# Side-chain replacements in an antibody Fv against a siroheme decarboxylase

The site on *Fibrobacter* sp. siroheme decarboxylase poses a problem of mixed chemistry. Its helical face interleaves acidic, basic and aliphatic side chains, so a binder must cover hydrophobic surface while accommodating both signs of charge.

Target sequence: MDKLEKDLLNLVQNDFPLSVRPFKVIGKKLGISEDQCIEMLKKLSDAGILRAVRAVINWNSIGYSTILIGMKVQPQNVAEIAKELQHIDEITHNYSRAGELNLWFTLIYSSVNQKDILIERLRKMQGVMDIKEFPAEKVYKIGLKLDV

Starting Fv: VH: QVQLQQSDAELVKPGASVKISCKASGYTLTYYSMHWAKQKPEQGLEWIGYIIPYNGNTKYNEKFKGKATLTADKSSSTAYMQLNSLTSEDSAVYFCKRIGQPHWGQGTTLTVSS VL: DIQMTQSPASLSVSVGETVTITCRASENIGIYLAWYQQKQGKSPQLLVYAADMLADGVPSRFSGSGSGTQYSLKINSLQSEDFGSYYCQHLYTDVTTFGGGTRLEIK

The two are predicted to dock like this:
Amino acid sequence: MDKLEKDLLNLVQNDFPLSVRPFKVIGKKLGISEDQCIEMLKKLSDAGILRAVRAVINWNSIGYSTILIGMKVQPQNVAEIAKELQHIDEITHNYSRAGELNLWFTLIYSSVNQKDILIERLRKMQGVMDIKEFPAEKVYKIGLKLDV
Amino acid sequence: QVQLQQSDAELVKPGASVKISCKASGYTLTYYSMHWAKQKPEQGLEWIGYIIPYNGNTKYNEKFKGKATLTADKSSSTAYMQLNSLTSEDSAVYFCKRIGQPHWGQGTTLTVSS
Amino acid sequence: DIQMTQSPASLSVSVGETVTITCRASENIGIYLAWYQQKQGKSPQLLVYAADMLADGVPSRFSGSGSGTQYSLKINSLQSEDFGSYYCQHLYTDVTTFGGGTRLEIK
Repeated sequence: MDKLEKDLLNLVQNDFPLSVRPFKVIGKKLGISEDQCIEMLKKLSDAGILRAVRAVINWNSIGYSTILIGMKVQPQNVAEIAKELQHIDEITHNYSRAGELNLWFTLIYSSVNQKDILIERLRKMQGVMDIKEFPAEKVYKIGLKLDV
Repeated sequence: QVQLQQSDAELVKPGASVKISCKASGYTLTYYSMHWAKQKPEQGLEWIGYIIPYNGNTKYNEKFKGKATLTADKSSSTAYMQLNSLTSEDSAVYFCKRIGQPHWGQGTTLTVSS
Repeated sequence: DIQMTQSPASLSVSVGETVTITCRASENIGIYLAWYQQKQGKSPQLLVYAADMLADGVPSRFSGSGSGTQYSLKINSLQSEDFGSYYCQHLYTDVTTFGGGTRLEIK
């Protein structure tokens, strides 16, 4: 990973600008354009380098969509499935809770088609009984608290 | 058990409109986007667009903007495609398809007779 | 839009042969590729999703492979019921496209 990429990661993690255009501000600091900054972050994400810092990135500001997913999982399978979800690049903030839908996470995607394919893969995991999507408007109705 | 039952074949005059239905059963309609495709006789598949039945949002192949309008009715578990200003070029078999774990409807043959 | 180049356009083969059909995407589409089989007069049916995941009920003689921009559908020990048309489709972006199709015919 080169110097510019390291500097970008450090700014995103430690000194994220309070701006309506944070990547324009970051680009100025790094001597690159806003678009170059966004493209570098997408490249680092595709290379798997952003996996450890995924939770702090505003995915919507770099062209991704997010949706809250609740799964109904057989109780004996919850721990193993939660562990497997940690290895899926499109998934973050997973947690378990009591209730019918007992495993929750955020799915990060760049198209509806990608989202639908990823959900089908999840549905095929052993012990997954049901999967439900919760768009932003539905999230406020169910009163969920997401750990970041 | 997942089934997509499409409406019957249509024979229509040029300039008319037609509305093709796709009734979903065996799953909850709002869990998956619904796609539509066109296939002229002995030709390949052409993607028309999709709808997200949960909120009604759509995406179209640019070629079909203005030609096709996609809608969905959650209460009847049915997706619809309306085709307007029909010409002989619209004569084809039209399929609905659920994505994710795709199941295809049986197809609806549209014949636009001059 | 992402272009899907499918080859060959047609293929004449005998029962028992091994067949490979390819799709090339104009840009990286990751795992987001599906393969469909369409028998004459029928609707398409899913064979493979997510590039290499076999759909329920599909015989193990079918396999999908590939990543990035190059994808293949392989049919080992072709059976008489395998003749028909095959299509790939990318599912990477919201606007999606099918490959041009491959007609598999009895030699």

Binder residues are marked HC (heavy chain) or LC (light chain), unmarked residues belong to the target, and numbering is sequential along each chain. All structures and binding outcomes are computed, with no experiment behind them. Each round modifies the incumbent, the best design so far.

## Round 1: HC 33

With histidine in place of HC Ser33, the predicted interface is plausibly far less stable. The serine, in CDR-H1, hydrogen-bonds to Asp116, whereas the variant has no reliable docked structure. The imidazole may be too bulky for a position that suits a small hydroxyl.

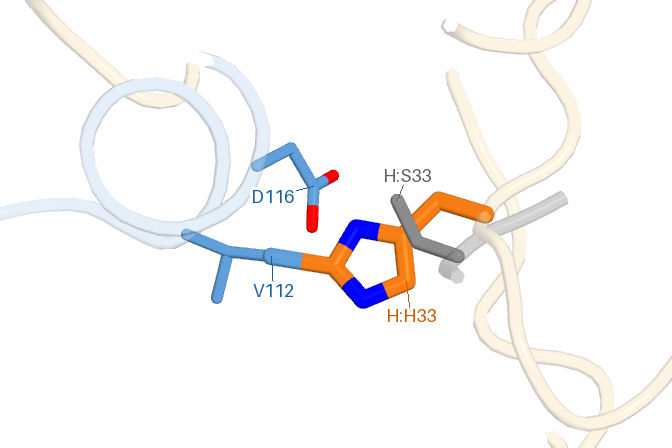
Histidine in place of HC Ser33 near Val112 and Asp116, with the old side chain gray, the new one orange and target residues blue. Here and below, any dashes link polar atoms that lie close in one sampled model; only those that persist from model to model count as bonds in the text.

## Round 2: HC 35 and LC 32

Incorporating tyrosine in place of HC His35 and glutamate in place of LC Tyr32 is expected to reduce affinity sharply. The histidine hydrogen-bonds to Asn113. LC Tyr32, in CDR-L1, hydrogen-bonds to Glu90 and rests against Gln114, Ile117 and Leu118. The variant cannot be placed with confidence. Losing the aromatic ring and bringing a carboxylate toward Glu90 could both be costly, but the replacements are not tested separately.

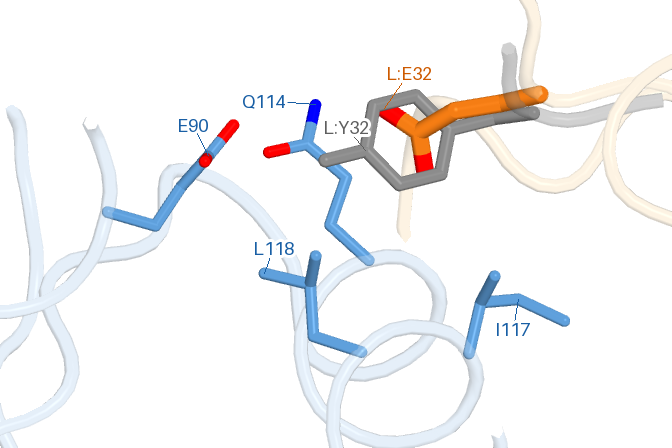
Glutamate in place of LC Tyr32, overlaid on the earlier pose, with Glu90, Gln114, Ile117 and Leu118.

## Round 3: HC 50 and LC 30

Arginine in place of both HC Tyr50 and LC Gly30 yields a tighter predicted binder, which becomes the incumbent. The glycine has no persistent contact, whereas LC Arg30 forms salt bridges with Asp89 and Glu90. HC Arg50 gives up the tyrosine's packing on Val112. Elsewhere, HC Tyr54 leaves Pro135, and LC Asp94 loses hydrogen bonds to Val112 and Asn113. The new charge pairing may outweigh these losses, although this round cannot apportion credit.

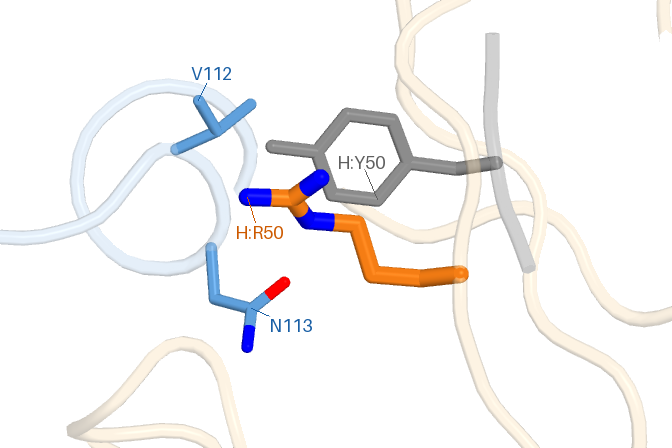
Arginine in place of HC Tyr50, with Val112 and Asn113.

## Round 4: LC 32 and LC 92

The change to lysine in place of LC Tyr32 and leucine in place of LC Tyr92 severely hurts predicted binding. No dependable pose emerges. Lysine could in principle pair with Glu90, but it lacks a ring to cover Ile117 and Leu118. Tyr92, in CDR-L3, hydrogen-bonds through the backbone to Ser111 and Gln114 and packs against the latter, so either loss may matter.

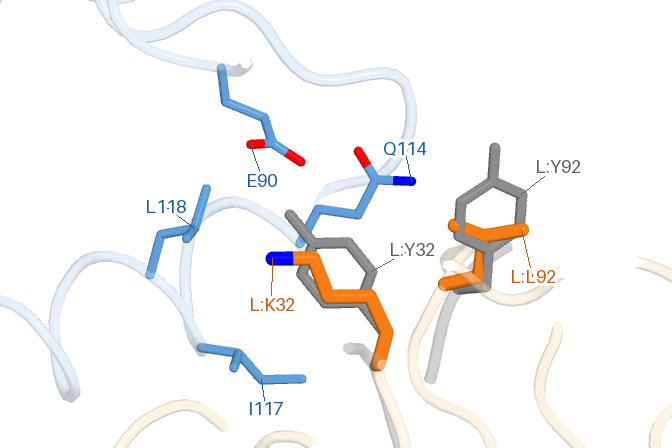
Lysine and leucine in place of LC Tyr32 and Tyr92, overlaid on the earlier pose, with Glu90, Gln114, Ile117 and Leu118.

## Round 5: LC 30

The modelled interface is plausibly less stable with threonine in place of LC Arg30. The salt bridges to Asp89 and Glu90 disappear and threonine makes no lasting contact, although LC Asp94 regains its hydrogen bond to the Val112 backbone. This single replacement suggests that positive charge is useful beside the acidic loop.

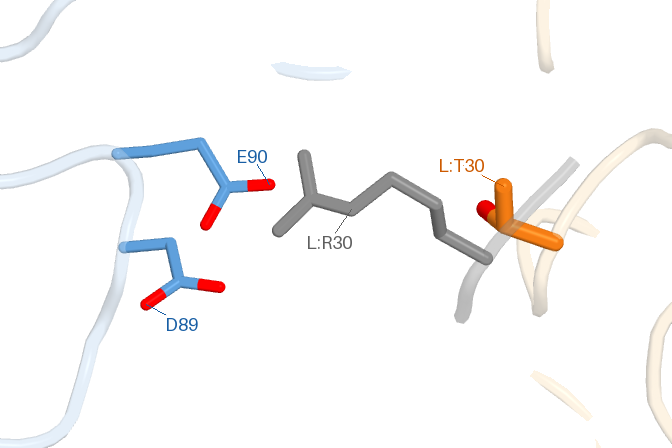
Threonine in place of LC Arg30, with Asp89 and Glu90.

## Round 6: LC 32 and LC 94

Incorporating serine in place of LC Tyr32 and histidine in place of LC Asp94 is predicted to reduce affinity greatly. The variant has no credible pose. Serine keeps a hydroxyl but is probably too short to reach Glu90 or cover the helix, while histidine may disturb the aspartate's fit against Ser111. The two effects cannot be separated.

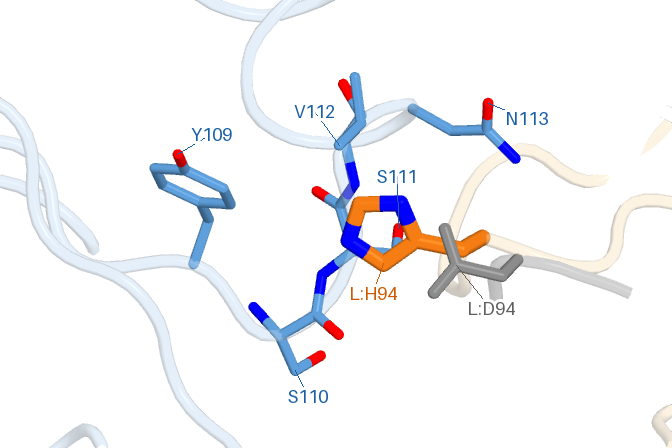
Histidine in place of LC Asp94, overlaid on the earlier pose, with Ser111, Val112 and Asn113.

## Round 7: HC 32

Arginine in place of HC Tyr32 gives a binder computed to be tighter, and it is carried forward. In the incumbent, this CDR-H1 tyrosine packs against Glu120 and hydrogen-bonds to it. Arginine lies against Asp116 and forms salt bridges with both acids, which plausibly offsets its closeness to the like charge of Lys115. Packing also appears between HC Tyr31 and Pro135, HC Ile99 and Ile117, and LC Tyr49 and Arg121.

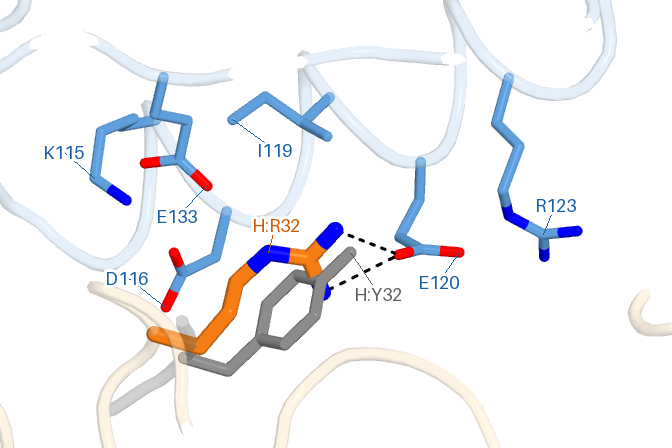
Arginine in place of HC Tyr32, with Lys115, Asp116, Glu120 and Arg123.

## Round 8: LC 91 and LC 96

Changing to glutamine in place of LC Leu91 and glycine in place of LC Thr96 hurts modelled binding badly. In CDR-L3, the leucine packs against Asn113 and Ile117, but glutamine retains only Ile117. Glycine loses the threonine's marginal contact with Asn113 and may loosen the loop. HC Tyr54 returns to Pro135, apparently without compensating.

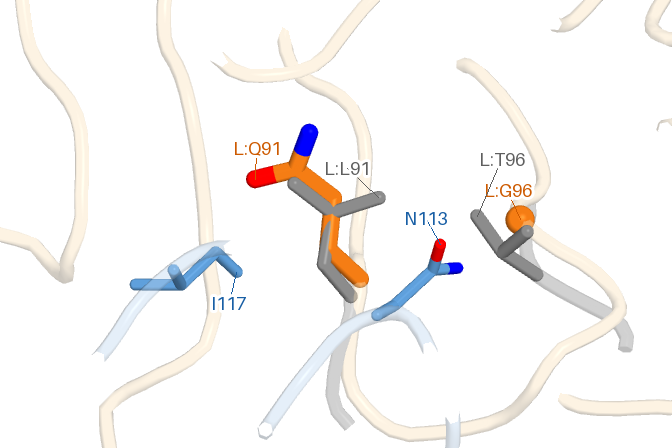
Glutamine and glycine in place of LC Leu91 and Thr96, with Asn113 and Ile117.

## Round 9: HC 99

With valine in place of HC Ile99, the computed interface is plausibly as stable as before, and the incumbent stays. The shorter CDR-H3 side chain no longer reaches Asn113 but still meets Asp116 and Ile117, while HC Tyr54 gains Pro135. Either branched aliphatic residue seems adequate here.

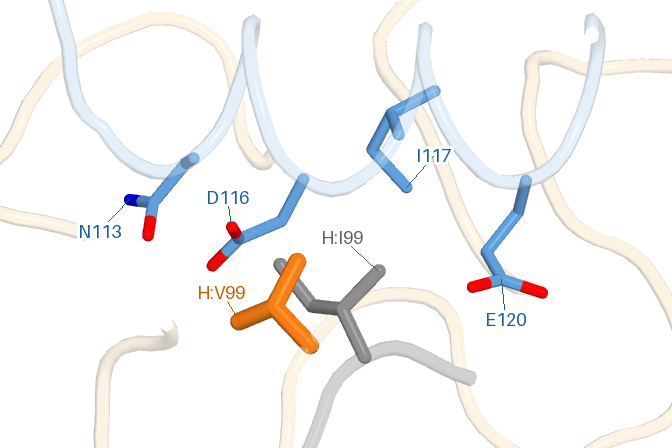
Valine in place of HC Ile99, with Asn113, Asp116 and Ile117.

## Round 10: LC 53

Incorporating leucine in place of LC Met53 is not expected to alter affinity appreciably, and it is not retained. Packing at this CDR-L2 position shifts from Lys124 to Arg121, which LC Tyr49 ceases to touch. The aliphatic stems of the two basic residues may offer comparable surfaces.

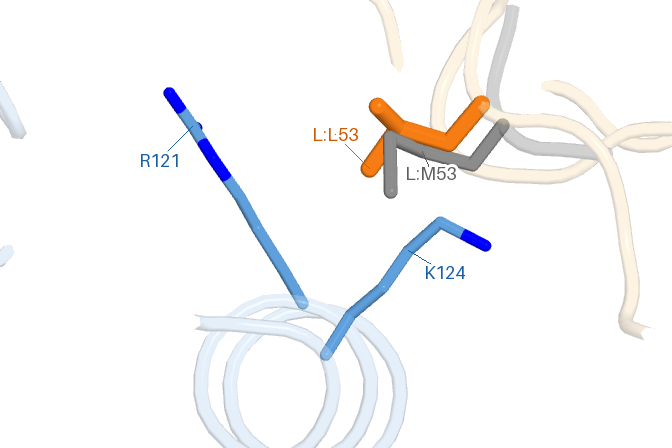
Leucine in place of LC Met53, with Arg121 and Lys124.

## Round 11: HC 32 and LC 30

Serine in place of HC Arg32, together with lysine in place of LC Arg30, yields a predicted binder about equivalent to the incumbent, which stands. Both sets of salt bridges vanish: serine only grazes Lys115 and Asp116, and lysine holds no stable contact. LC Tyr49 also leaves Arg121. The contacts do not explain this tolerance. Lysine preserves charge near the acidic loop and serine removes repulsion from Lys115, but the bridges themselves appear dispensable in this combination.

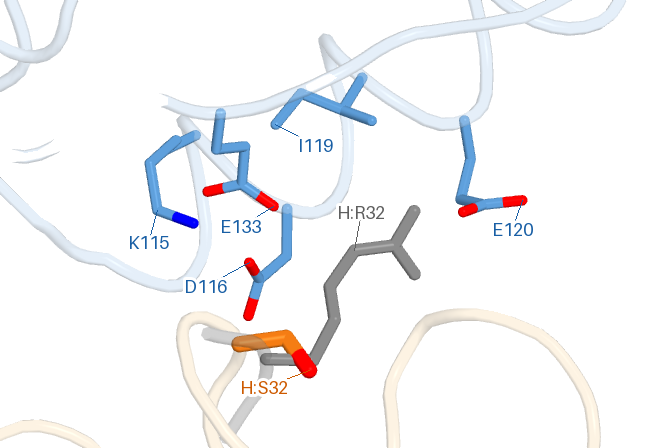
Serine in place of HC Arg32, with Lys115, Asp116 and Glu120.

## Round 12: HC 99

The change to histidine in place of HC Ile99 hurts predicted binding. Histidine keeps contact with Asp116 but loses Asn113 and Ile117. Because valine also loses Asn113 without penalty, the missing hydrophobic contact with Ile117 is the likelier cause.

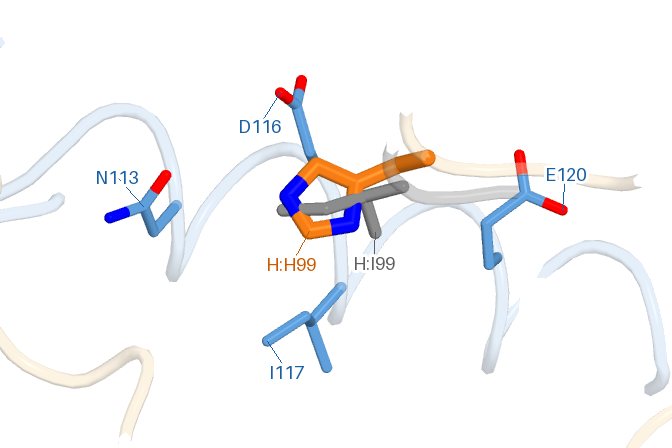
Histidine in place of HC Ile99, with Asn113, Asp116 and Ile117.

## Round 13: LC 49 and LC 56

After valine in place of LC Tyr49 and glutamate in place of LC Asp56, the modelled interface is plausibly about as stable, and neither is adopted. The framework tyrosine lies against Glu120 and Arg121, whereas valine meets Ile117 and LC Met53 picks up Arg121. Glutamate preserves the salt bridge to Lys124. Packing seems to be redistributed at little cost.

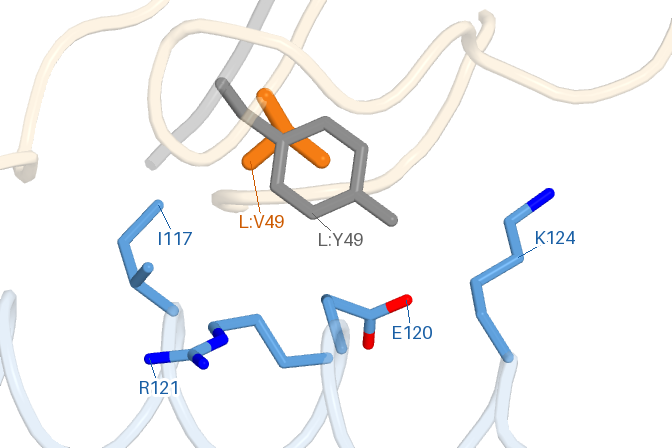
Valine in place of LC Tyr49, with Ile117, Glu120, Arg121 and Lys124.

## Round 14: HC 99 and HC 101

Incorporating valine in place of HC Ile99 and methionine in place of HC Gln101 is predicted to boost affinity, and the pair enters the incumbent. Valine again keeps Asp116 and Ile117 while losing Asn113. Methionine brushes Glu120, where glutamine has no consistent contact. HC Tyr54 gains Pro135, and HC Arg32 is no longer close to Lys115. Valine alone is neutral, which implicates methionine or the combination, though methionine's faint contact explains little.

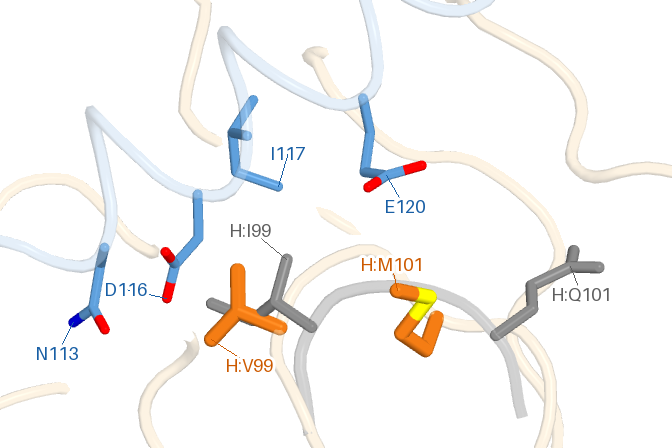
Valine and methionine in place of HC Ile99 and Gln101, with Asn113, Asp116, Ile117 and Glu120.

## Round 15: LC 91

Glutamine in place of LC Leu91, applied alone, yields a looser predicted binder. It again keeps Ile117 and loses Asn113. LC Tyr32 also loses Leu118, although LC Tyr49 gains Ile117 and LC Ala50 gains Arg121. A polar amide probably fits here less well than leucine. The larger penalty in round 8 may reflect the added glycine, but the incumbents differ.

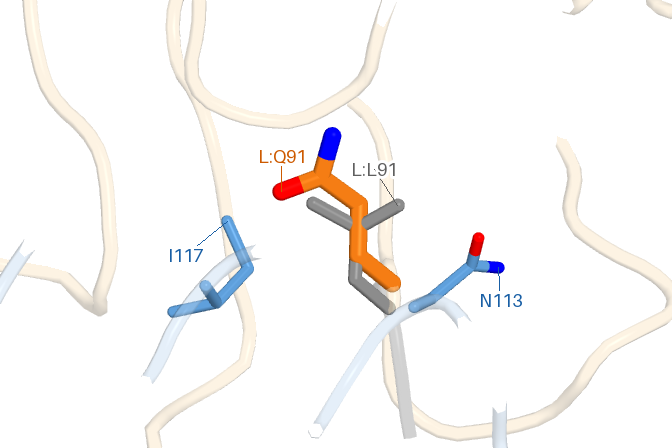
Glutamine in place of LC Leu91, with Asn113 and Ile117.

## The resulting design

The best design is that of round 14, carrying HC Arg32, Arg50, Val99 and Met101 and LC Arg30. Its predicted binding is far better than that of the starting Fv, with moderate confidence in the interface. In its final model, HC Arg50 does pack against Val112, and HC Arg32 lies near the like charge of Arg123.

Final Fv: VH: QVQLQQSDAELVKPGASVKISCKASGYTLTYRSMHWAKQKPEQGLEWIGRIIPYNGNTKYNEKFKGKATLTADKSSSTAYMQLNSLTSEDSAVYFCKRVGMPHWGQGTTLTVSS VL: DIQMTQSPASLSVSVGETVTITCRASENIRIYLAWYQQKQGKSPQLLVYAADMLADGVPSRFSGSGSGTQYSLKINSLQSEDFGSYYCQHLYTDVTTFGGGTRLEIK

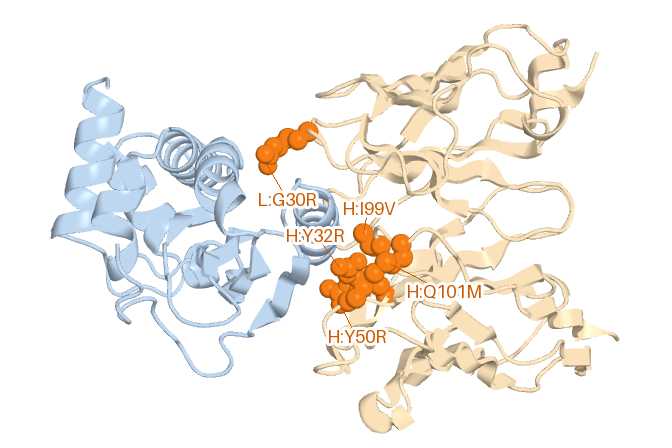
The final complex, with the target pale blue, the binder pale orange and side chains that differ from the start as orange spheres.

## What the target wants

The predictions favor hydrophobic cover around Ile117, supplied by leucine at LC 91, valine or isoleucine at HC 99, and tyrosine at LC 32, which also reaches Leu118 and Glu90. Every variant lacking that tyrosine loses a reliable pose, though each carries a second replacement. Alongside this patch, small HC Ser33 hydrogen-bonds to Asp116, while HC His35 and the CDR-L3 backbone engage Asn113.

At the edges, the models favor a basic residue at LC 30 near Asp89 and Glu90, and arginine over tyrosine at HC 32 near Asp116 and Glu120, although serine there is tolerated when paired with LC Lys30. Either acid at LC 56 pairs with Lys124, LC 49 and 53 accept some hydrophobic variation, and methionine at HC 101 is favored alongside HC Val99. The predictions argue against histidine at HC 33 or HC 99, glutamine at LC 91, threonine at LC 30, and giving up the aromatic ring at LC 32.